# Fitting a nanobody to a helical face of a DUF4168 protein

A surface that mixes hydrocarbon with polar groups sets a binder a chemical problem: it has to cover the greasy parts without stranding the amides and charges beside them. The target here, a DUF4168 domain-containing protein from Acetobacteraceae, offers such a surface, mostly on helices. The binder is a 119-residue nanobody. All structures are models, so every effect on binding is a prediction and not a measurement.

Target sequence: MENDMASFQTGNSGDAQPGSRPDNDMVSRVGVAAGKIALIQQEFTIQAQAETESDAREALAARARADAERAIDEQGISIQDYNAVLTAAETDKDLEQRLLEAAREVI

Starting nanobody: QVQLVESGGGLVQAGGSLRLSCAASGIIDSIFYVGWYRQAPGKERELVAGIDSGSGRTYYADSVKGRFTISRDNAKNTVYLQMNSLKPEDTAVYYCAARLILKPWEIYWGQGTQVTVSS

A model of the two together, with the target as the first chain:
């Protein structure tokens, strides 16, 4: 159940845009969205653990996905840009730290 | 890269106590949640207890509430599960798990530690 949510943007773009570093405003927006999404996932995990009905678990997963997409949209960024920034952070330690700082402000 | 190492499992008589430890290393600032899961033979892995890295808020499954306590020692980057009043039905492999802020849908597992409660 939980691993069904592991690839938030599966089958869509998938291609990170290499090279460009996001500006400070983009880093802040992505970090805030990431922090909100971490909280959404945590609530889903706890709720799904208590749920034994398959249909109800799927409804919880669908709500978590919608909430995650809303968190990204509320920051004024596309899902593609969100994923590209997170992918870039995998090989850019300074970017990763800036994202974590922004995310921690909402966690 | 986050690595989790569990310790403290073993054989104990019913009514006894054990303390499990989960030591984290690597990029530990990225962890926002640590949970203890268990899996008994023939059963699904279940979340037993968890703790938020920020708020310190805890969760317990009903089956262990009042008997198990999760706690955190930030200086040692270690999360503990104190298990009191152990019952044979607590027999399972216990796994430490972490979730990372920037990859919240992934779960990072330790290798597990066996807890066996004899009657």
């Amino acid at each position: 159940m939980e691993n069904d949510m592991a690839s938030f943007q599966t089958g869509n773009s998938g291609d990170a845009q290499p090279g460009s570093r996001p500006d400070n405003d983009m880093v802040s927006r992505v970090g805030v969205a990431a922090g909100k999404i971490a909280l959404i996932q945590q609530e889903f995990t706890i709720q799904a653990q208590a749920e034994t009905e398959s249909d109800a678990r799927e409804a919880l997963a669908a709500r978590a996905r919608a909430d995650a997409e809303r968190a990204i949209d509320e920051q004024g960024i596309s899902i593609q840009d969100y994923n590209a920034v997170l992918t870039a952070a995998e090989t850019d330690k300074d970017l990763e730290q800036r994202l974590l700082e922004a995310a921690r402000e909402v966690i | 890269q986050v690595q989790l190492v569990e310790s403290g499992g073993g054989l104990v008589q019913a009514g006894g106590s054990l303390r499990l430890s989960c030591a984290a290393s690597g990029i530990i600032d990225s962890i926002f949640y640590v949970g203890w899961y268990r899996q008994a033979p023939g059963k699904e892995r279940e979340l037993v207890a968890g703790i938020d890295s920020g708020s310190g808020r805890t969760y317990y499954a009903d089956s262990v509430k009042g008997r198990f306590t999760i706690s955190r020692d930030n200086a040692k980057n270690t999360v503990y599960l104190q298990m009191n009043s152990l019952k044979p039905e607590d027999t399972a492999v216990y796994y430490c798990a972490a979730r990372l802020i920037l990859k919240p849908w992934e779960i990072y597992w330790g290798q597990g530690t066996q807890v066996t409660v004899s009657s």

Numbering runs sequentially along each chain, not by an antibody scheme. Replacements are always in the nanobody, and each candidate is built on, and compared with, the best design so far.

## D29S/F32N

In the binder's CDR1 loop, Asp29 makes a backbone hydrogen bond to target Arg104, and Phe32 rests against target Ala38. With serine and asparagine there, predicted affinity rises, and both replacements are kept.

Each new residue only grazes the target, and binder Arg99 loses its hydrogen bond to target Gln41. The contacts do not explain the gain.

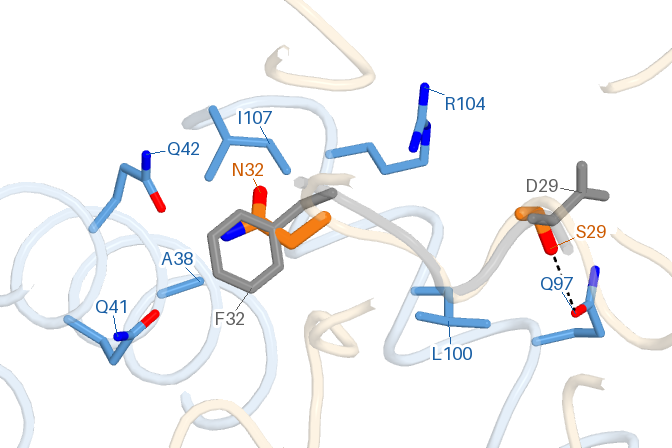
F32N and D29S near target Ala38 and Arg104, with old side chains gray, new ones orange and target residues blue. Only one of the repeated predictions is pictured each time, with dashes for its possible hydrogen bonds; the text counts only contacts that most of the models share.

## Y33E/I101A

Binder Tyr33 lies against target Gln42, while Ile101, in CDR3, covers target Leu100 and Ile107. This candidate is expected to be a much weaker binder.

Glu33 and Ala101 make only glancing contact. A new salt bridge from binder Arg57 to target Glu43 apparently cannot repay the lost packing.

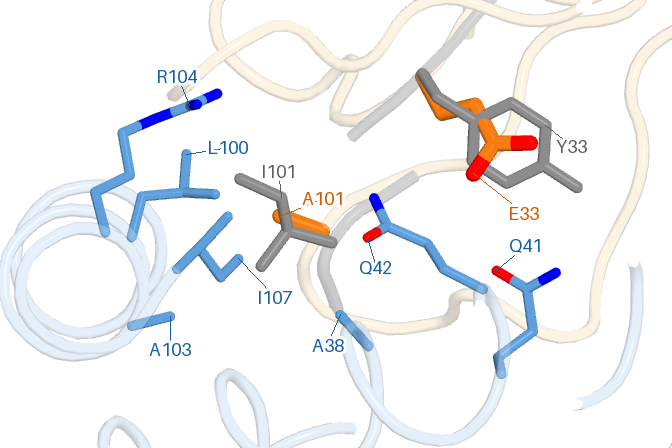
I101A and Y33E with target Gln42, Leu100 and Ile107.

## D52T/I101Y

Here Ile101 grows into tyrosine, and CDR2's Asp52, which skims target Gln42, becomes threonine. Predicted affinity falls sharply.

Thr52 stays marginal, and Tyr101 reaches target Leu100, Arg104 and Ile107. Framework Leu47 loses its packing against target Gln49, so the ring may disturb how the nanobody sits.

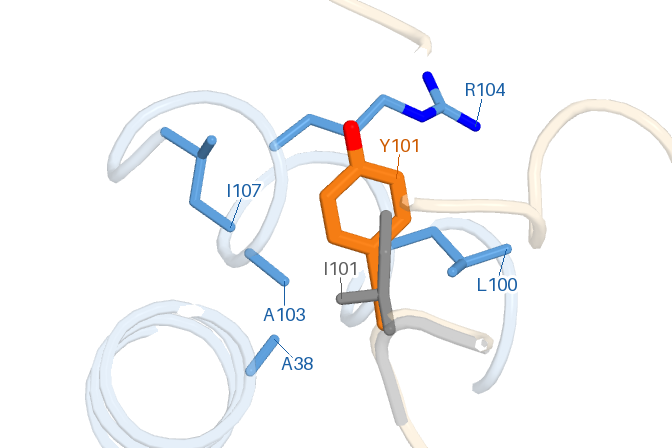
I101Y beside target Leu100, Arg104 and Ile107.

## S30F/R99Y

Two aromatics replace binder Ser30, which touches target Leu100, and Arg99, which leans on target Gln41. The pair comes out far behind in the prediction.

Phe30 adds target Glu96 to its contacts, and Tyr99 still meets Gln41. Crowding a carboxylate with a nonpolar ring could be costly, but the contacts show no clear cause.

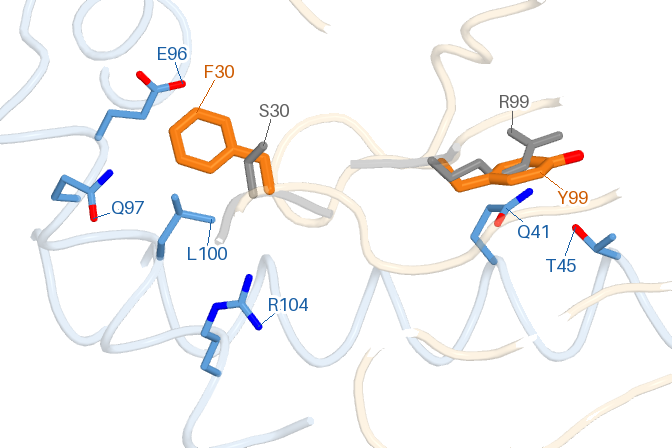
S30F and R99Y with target Gln41, Glu96 and Leu100.

## S30R/L102A

Ser30, beside target Leu100, now becomes arginine, and binder Leu102, nestled against target Leu99 and Leu100, shrinks to alanine. The change is computed to be strongly unfavorable.

The model finds no reliable placement for this nanobody. Losing leucine-to-leucine packing is a plausible cause, though Arg30 may contribute.

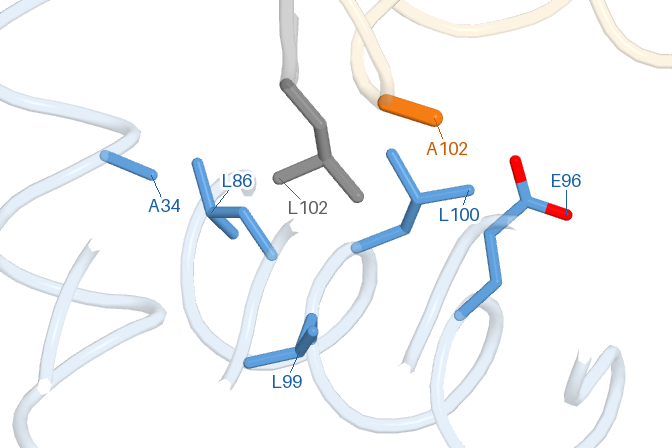
L102A overlaid on the earlier design's pose, near target Leu99 and Leu100.

## N32R/D52N

Binder Asn32 brushes target Ala38 and Ile107, and Asp52 brushes target Gln42. With arginine and asparagine in their places, predicted affinity decreases greatly.

Arg32 contacts Ala38 and hydrogen-bonds to target Gln41, while Asn52 remains peripheral. Binder Leu47 loses its packing with target Gln49, hinting that the long arginine is accommodated at a cost elsewhere.

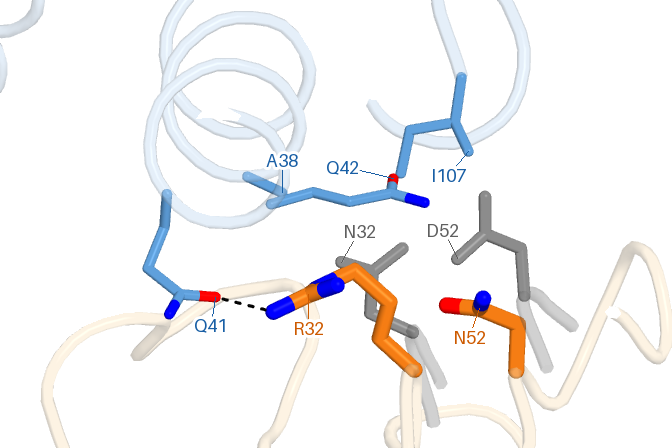
N32R and D52N around target Ala38, Gln41 and Gln42.

## G54V/R99Q

Gly54 in CDR2 has no lasting contact with the target, and binder Arg99 lies along target Gln41. Valine and glutamine give what is expected to be a stronger binder, and this becomes the best design so far.

Val54 reaches target Ile107, Gln99 hydrogen-bonds to the backbone of target Ala38, and binder Trp105 gains target Ala6 and Phe8 while leaving Gln41. Added hydrophobic cover and a compact, neutral amide could both help.

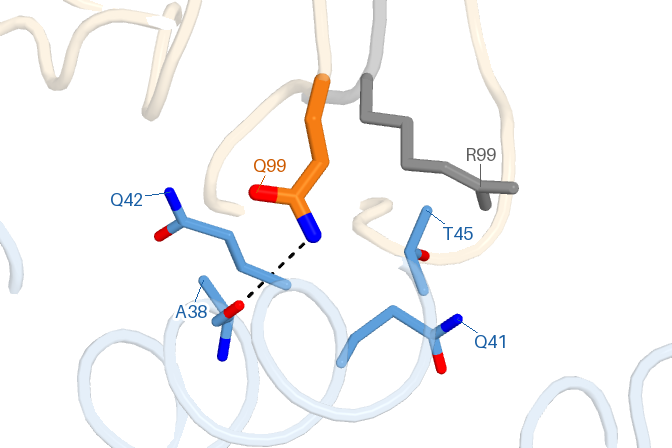
R99Q among target Ala38, Gln41, Gln42 and Thr45.

## S30W/I101L

Tryptophan replaces Ser30 next to target Leu100, and leucine replaces Ile101, which now spans target Leu100, Arg104 and Ile107. This candidate falls far behind in the prediction.

Trp30 hydrogen-bonds to target Glu96, and Leu101 adds target Ala103. However, the binder's Asn32, Asp52 and Pro104 lose contacts with target Ala38, Gln42 and Gln41, respectively. Gains on one helix seem to loosen the hold on the other.

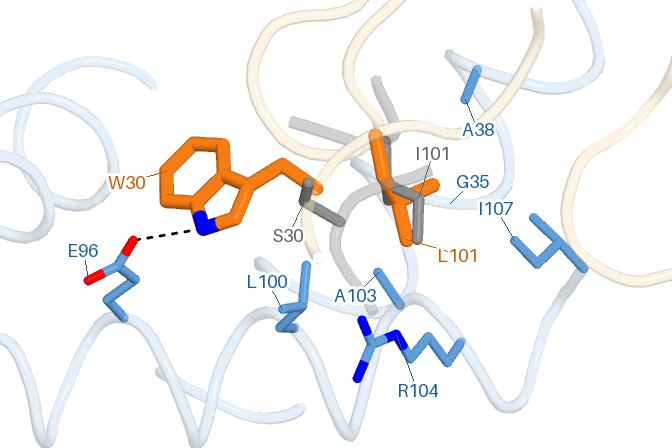
I101L and S30W with target Glu96, Leu100, Ala103 and Arg104.

## S29F/L102Q

In the best design so far, Ser29 makes a backbone hydrogen bond to target Arg104, and Leu102 sits among target Leu86, Leu99 and Leu100. Phenylalanine and glutamine take their places, and predicted affinity drops steeply.

The nanobody docks differently, with Phe29 just grazing target Glu96 and Gln102 retaining only Leu86. An amide is probably a poor match for the leucine cluster.

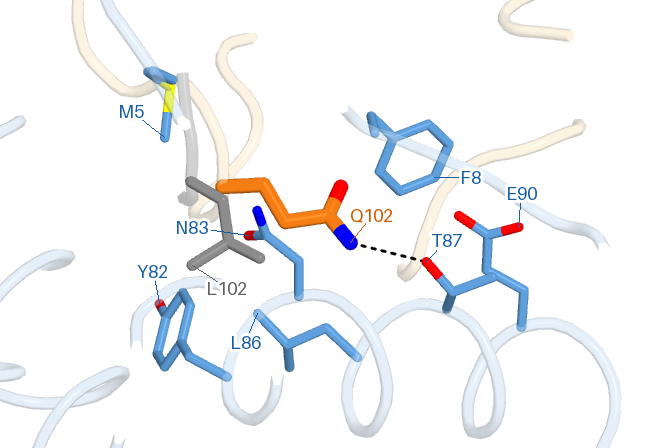
L102Q near target Leu86 and Glu90, with the old binder overlaid on the new pose.

## Q99Y/P104L

Binder Gln99 bonds to the backbone of target Ala38, and Pro104 fits against target Ile37, Ala38 and Gln41. Switching to tyrosine and leucine is computed to be unfavorable.

Tyr99 rests on Gln41 without the backbone bond, and Leu104 keeps only Ile37. Proline's compact ring may fit this helix better than a projecting side chain does.

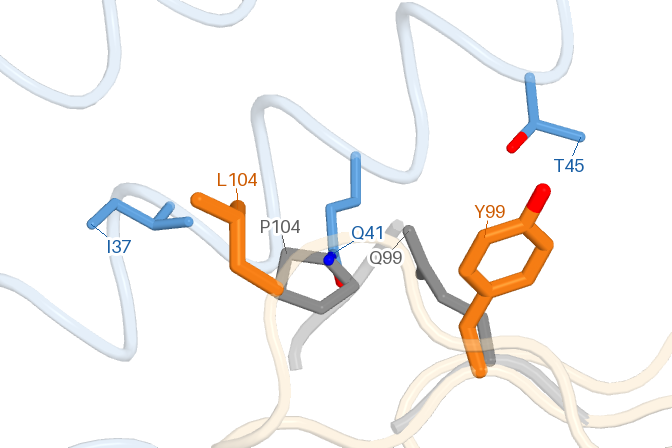
P104L and Q99Y with target Ile37, Gln41 and Thr45, the old binder overlaid on the new pose.

## S29W/L102V

Ser29, with its backbone bond to target Arg104, becomes tryptophan, and Leu102, in the target's leucine cluster, becomes valine. A much weaker binder is expected.

No dependable binding arrangement emerges. Valine may be too short for the cluster, or tryptophan too bulky for its position.

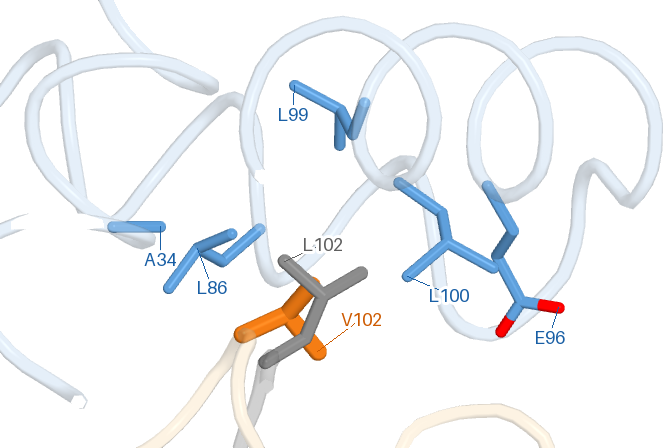
L102V with target Leu86, Leu99 and Leu100.

## S53R/P104A

Binder Ser53 lightly touches target Arg104 and Ile107, while Pro104 meets target Ile37, Ala38 and Gln41. With arginine and alanine, predicted affinity decreases markedly.

Ala104 keeps proline's partners, but Arg53 brings positive charge close to target Arg104, which binder Ile101 no longer contacts. Repulsion is a likely cause, perhaps alongside a more flexible CDR3.

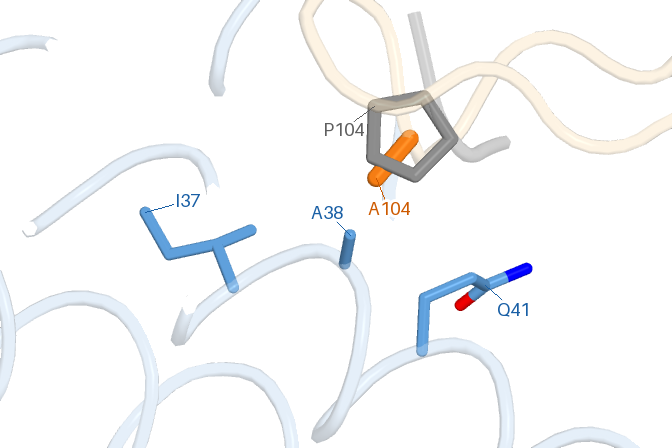
P104A against target Ile37, Ala38 and Gln41.

## L102N/P104V

Asparagine replaces Leu102 among the target's leucines, and valine replaces Pro104 beside target Ile37, Ala38 and Gln41. The result is computed to be highly unfavorable.

Asn102 only skirts target Leu86 and Glu90, and Val104 holds just Ile37. Both give up nonpolar contact, which probably accounts for the loss.

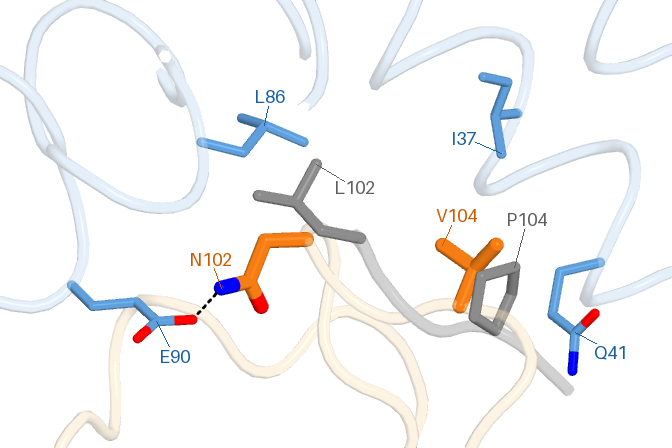
L102N and P104V with target Ile37, Leu86 and Glu90, the old binder overlaid on the new pose.

## Y33F/D52N

Both positions face target Gln42: binder Tyr33 lies against it and Asp52 hydrogen-bonds to it. With phenylalanine and asparagine, the candidate comes out ahead in the prediction and is carried forward.

Both contacts survive, binder Leu47 regains target Gln49, and Gln99 moves its hydrogen bond to target Thr45. Shedding a hydroxyl and a charge may make this patch cheaper to bury. D52N also appeared in a losing candidate with N32R, so its effect may depend on its neighbors.

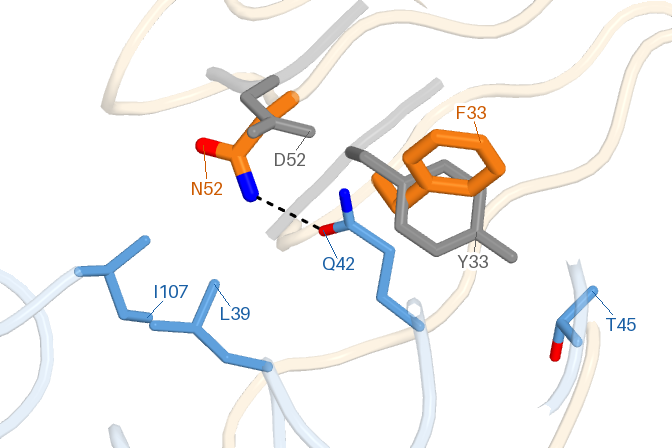
D52N and Y33F near target Leu39, Gln42 and Thr45.

## L100G/L102P

The binder's own Leu100 hardly reaches target Ala38, whereas Leu102 engages target Leu86, Leu99 and Leu100. Glycine and proline go in, and predicted affinity falls a long way.

The nanobody adopts another pose, with Pro102 against target Asn83 and Gly100 making no stable contact. Both replacements alter backbone freedom, so they may reshape CDR3 as well as remove its leucines.

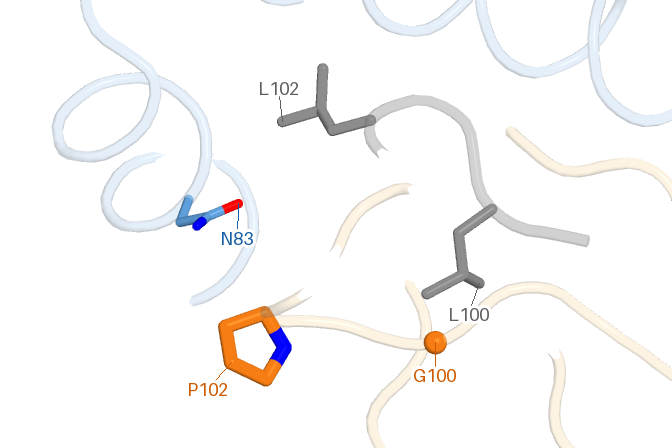
L102P and L100G with target Asn83, the old binder overlaid on the new pose.

## N52L/K103H

Binder Asn52 hydrogen-bonds to target Gln42, and Lys103 forms a salt bridge with target Glu90. The leucine and histidine version is expected to be a far weaker binder.

Leu52 touches Gln42 but cannot bond to it through its side chain, and binder Asn32 loses its own bond to Gln42. His103, shorter and mostly neutral, scarcely reaches Glu90. Either polar loss could matter.

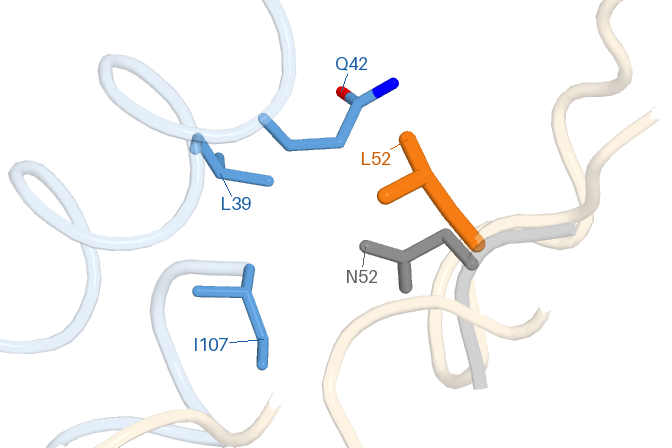
N52L beside target Leu39, Gln42 and Ile107.

## N32Y/W105E

Binder Asn32 hydrogen-bonds to target Gln42 and the Ala38 backbone, while Trp105 covers target Asn3, Ala6 and Gln9. With tyrosine and glutamate, predicted affinity decreases.

Tyr32 touches Ala38 and Gln42 without those bonds, and Glu105 keeps only Ala6. Binder Lys103 also loses its salt bridge, perhaps because the new acid nearby competes with target Glu90.

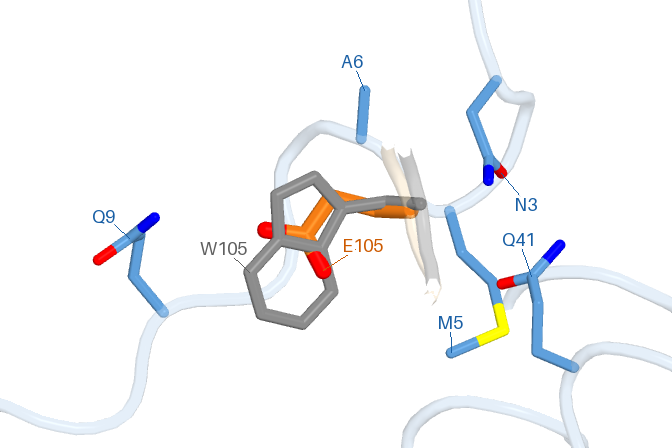
W105E with target Asn3, Ala6 and Gln9.

## The resulting design

The best design overall carries D29S/F32N/Y33F/D52N/G54V/R99Q. It is expected to be a much stronger binder than the start, and its interface is modelled with confidence.

Final nanobody: QVQLVESGGGLVQAGGSLRLSCAASGIISSINFVGWYRQAPGKERELVAGINSVSGRTYYADSVKGRFTISRDNAKNTVYLQMNSLKPEDTAVYYCAAQLILKPWEIYWGQGTQVTVSS

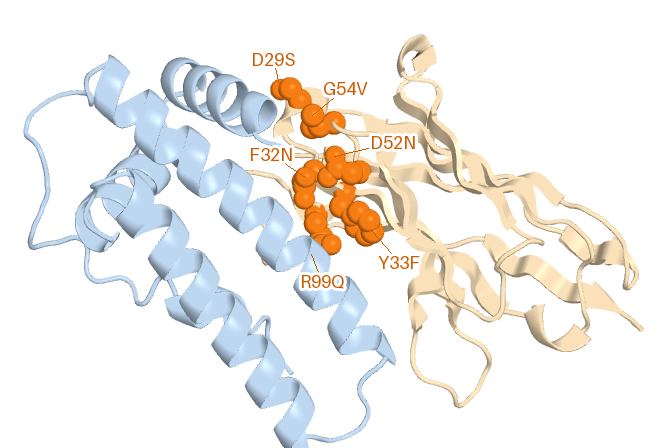
The final complex, with the target pale blue, the binder pale orange and side chains that differ from the start as orange spheres.

## What this target wants

Because replacements came in pairs, preferences at single positions are inferences. The predictions favor an intact CDR3 core: Ile101 against target Leu100, Arg104 and Ile107; Leu102 in the cluster of Leu86, Leu99 and Leu100; Lys103 paired with Glu90; Pro104 against Ala38 and Gln41; and Trp105 over the target's N-terminal stretch.

Along the target helix running from Ala38 to Thr45, they favor neutral amides at binder positions 32, 52 and 99, with an aromatic ring at 33. Valine at 54 extends the cover over target Ile107, while binder Leu47 and Tyr59 meet target Ile46.

The predictions argue against bulky residues at binder positions 29 and 30, arginine at 53 near target Arg104, tyrosine at 32 or 99, and shorter or polar residues at 102. Extra contacts at one spot often accompany a predicted loss, so judge each replacement by the whole interface.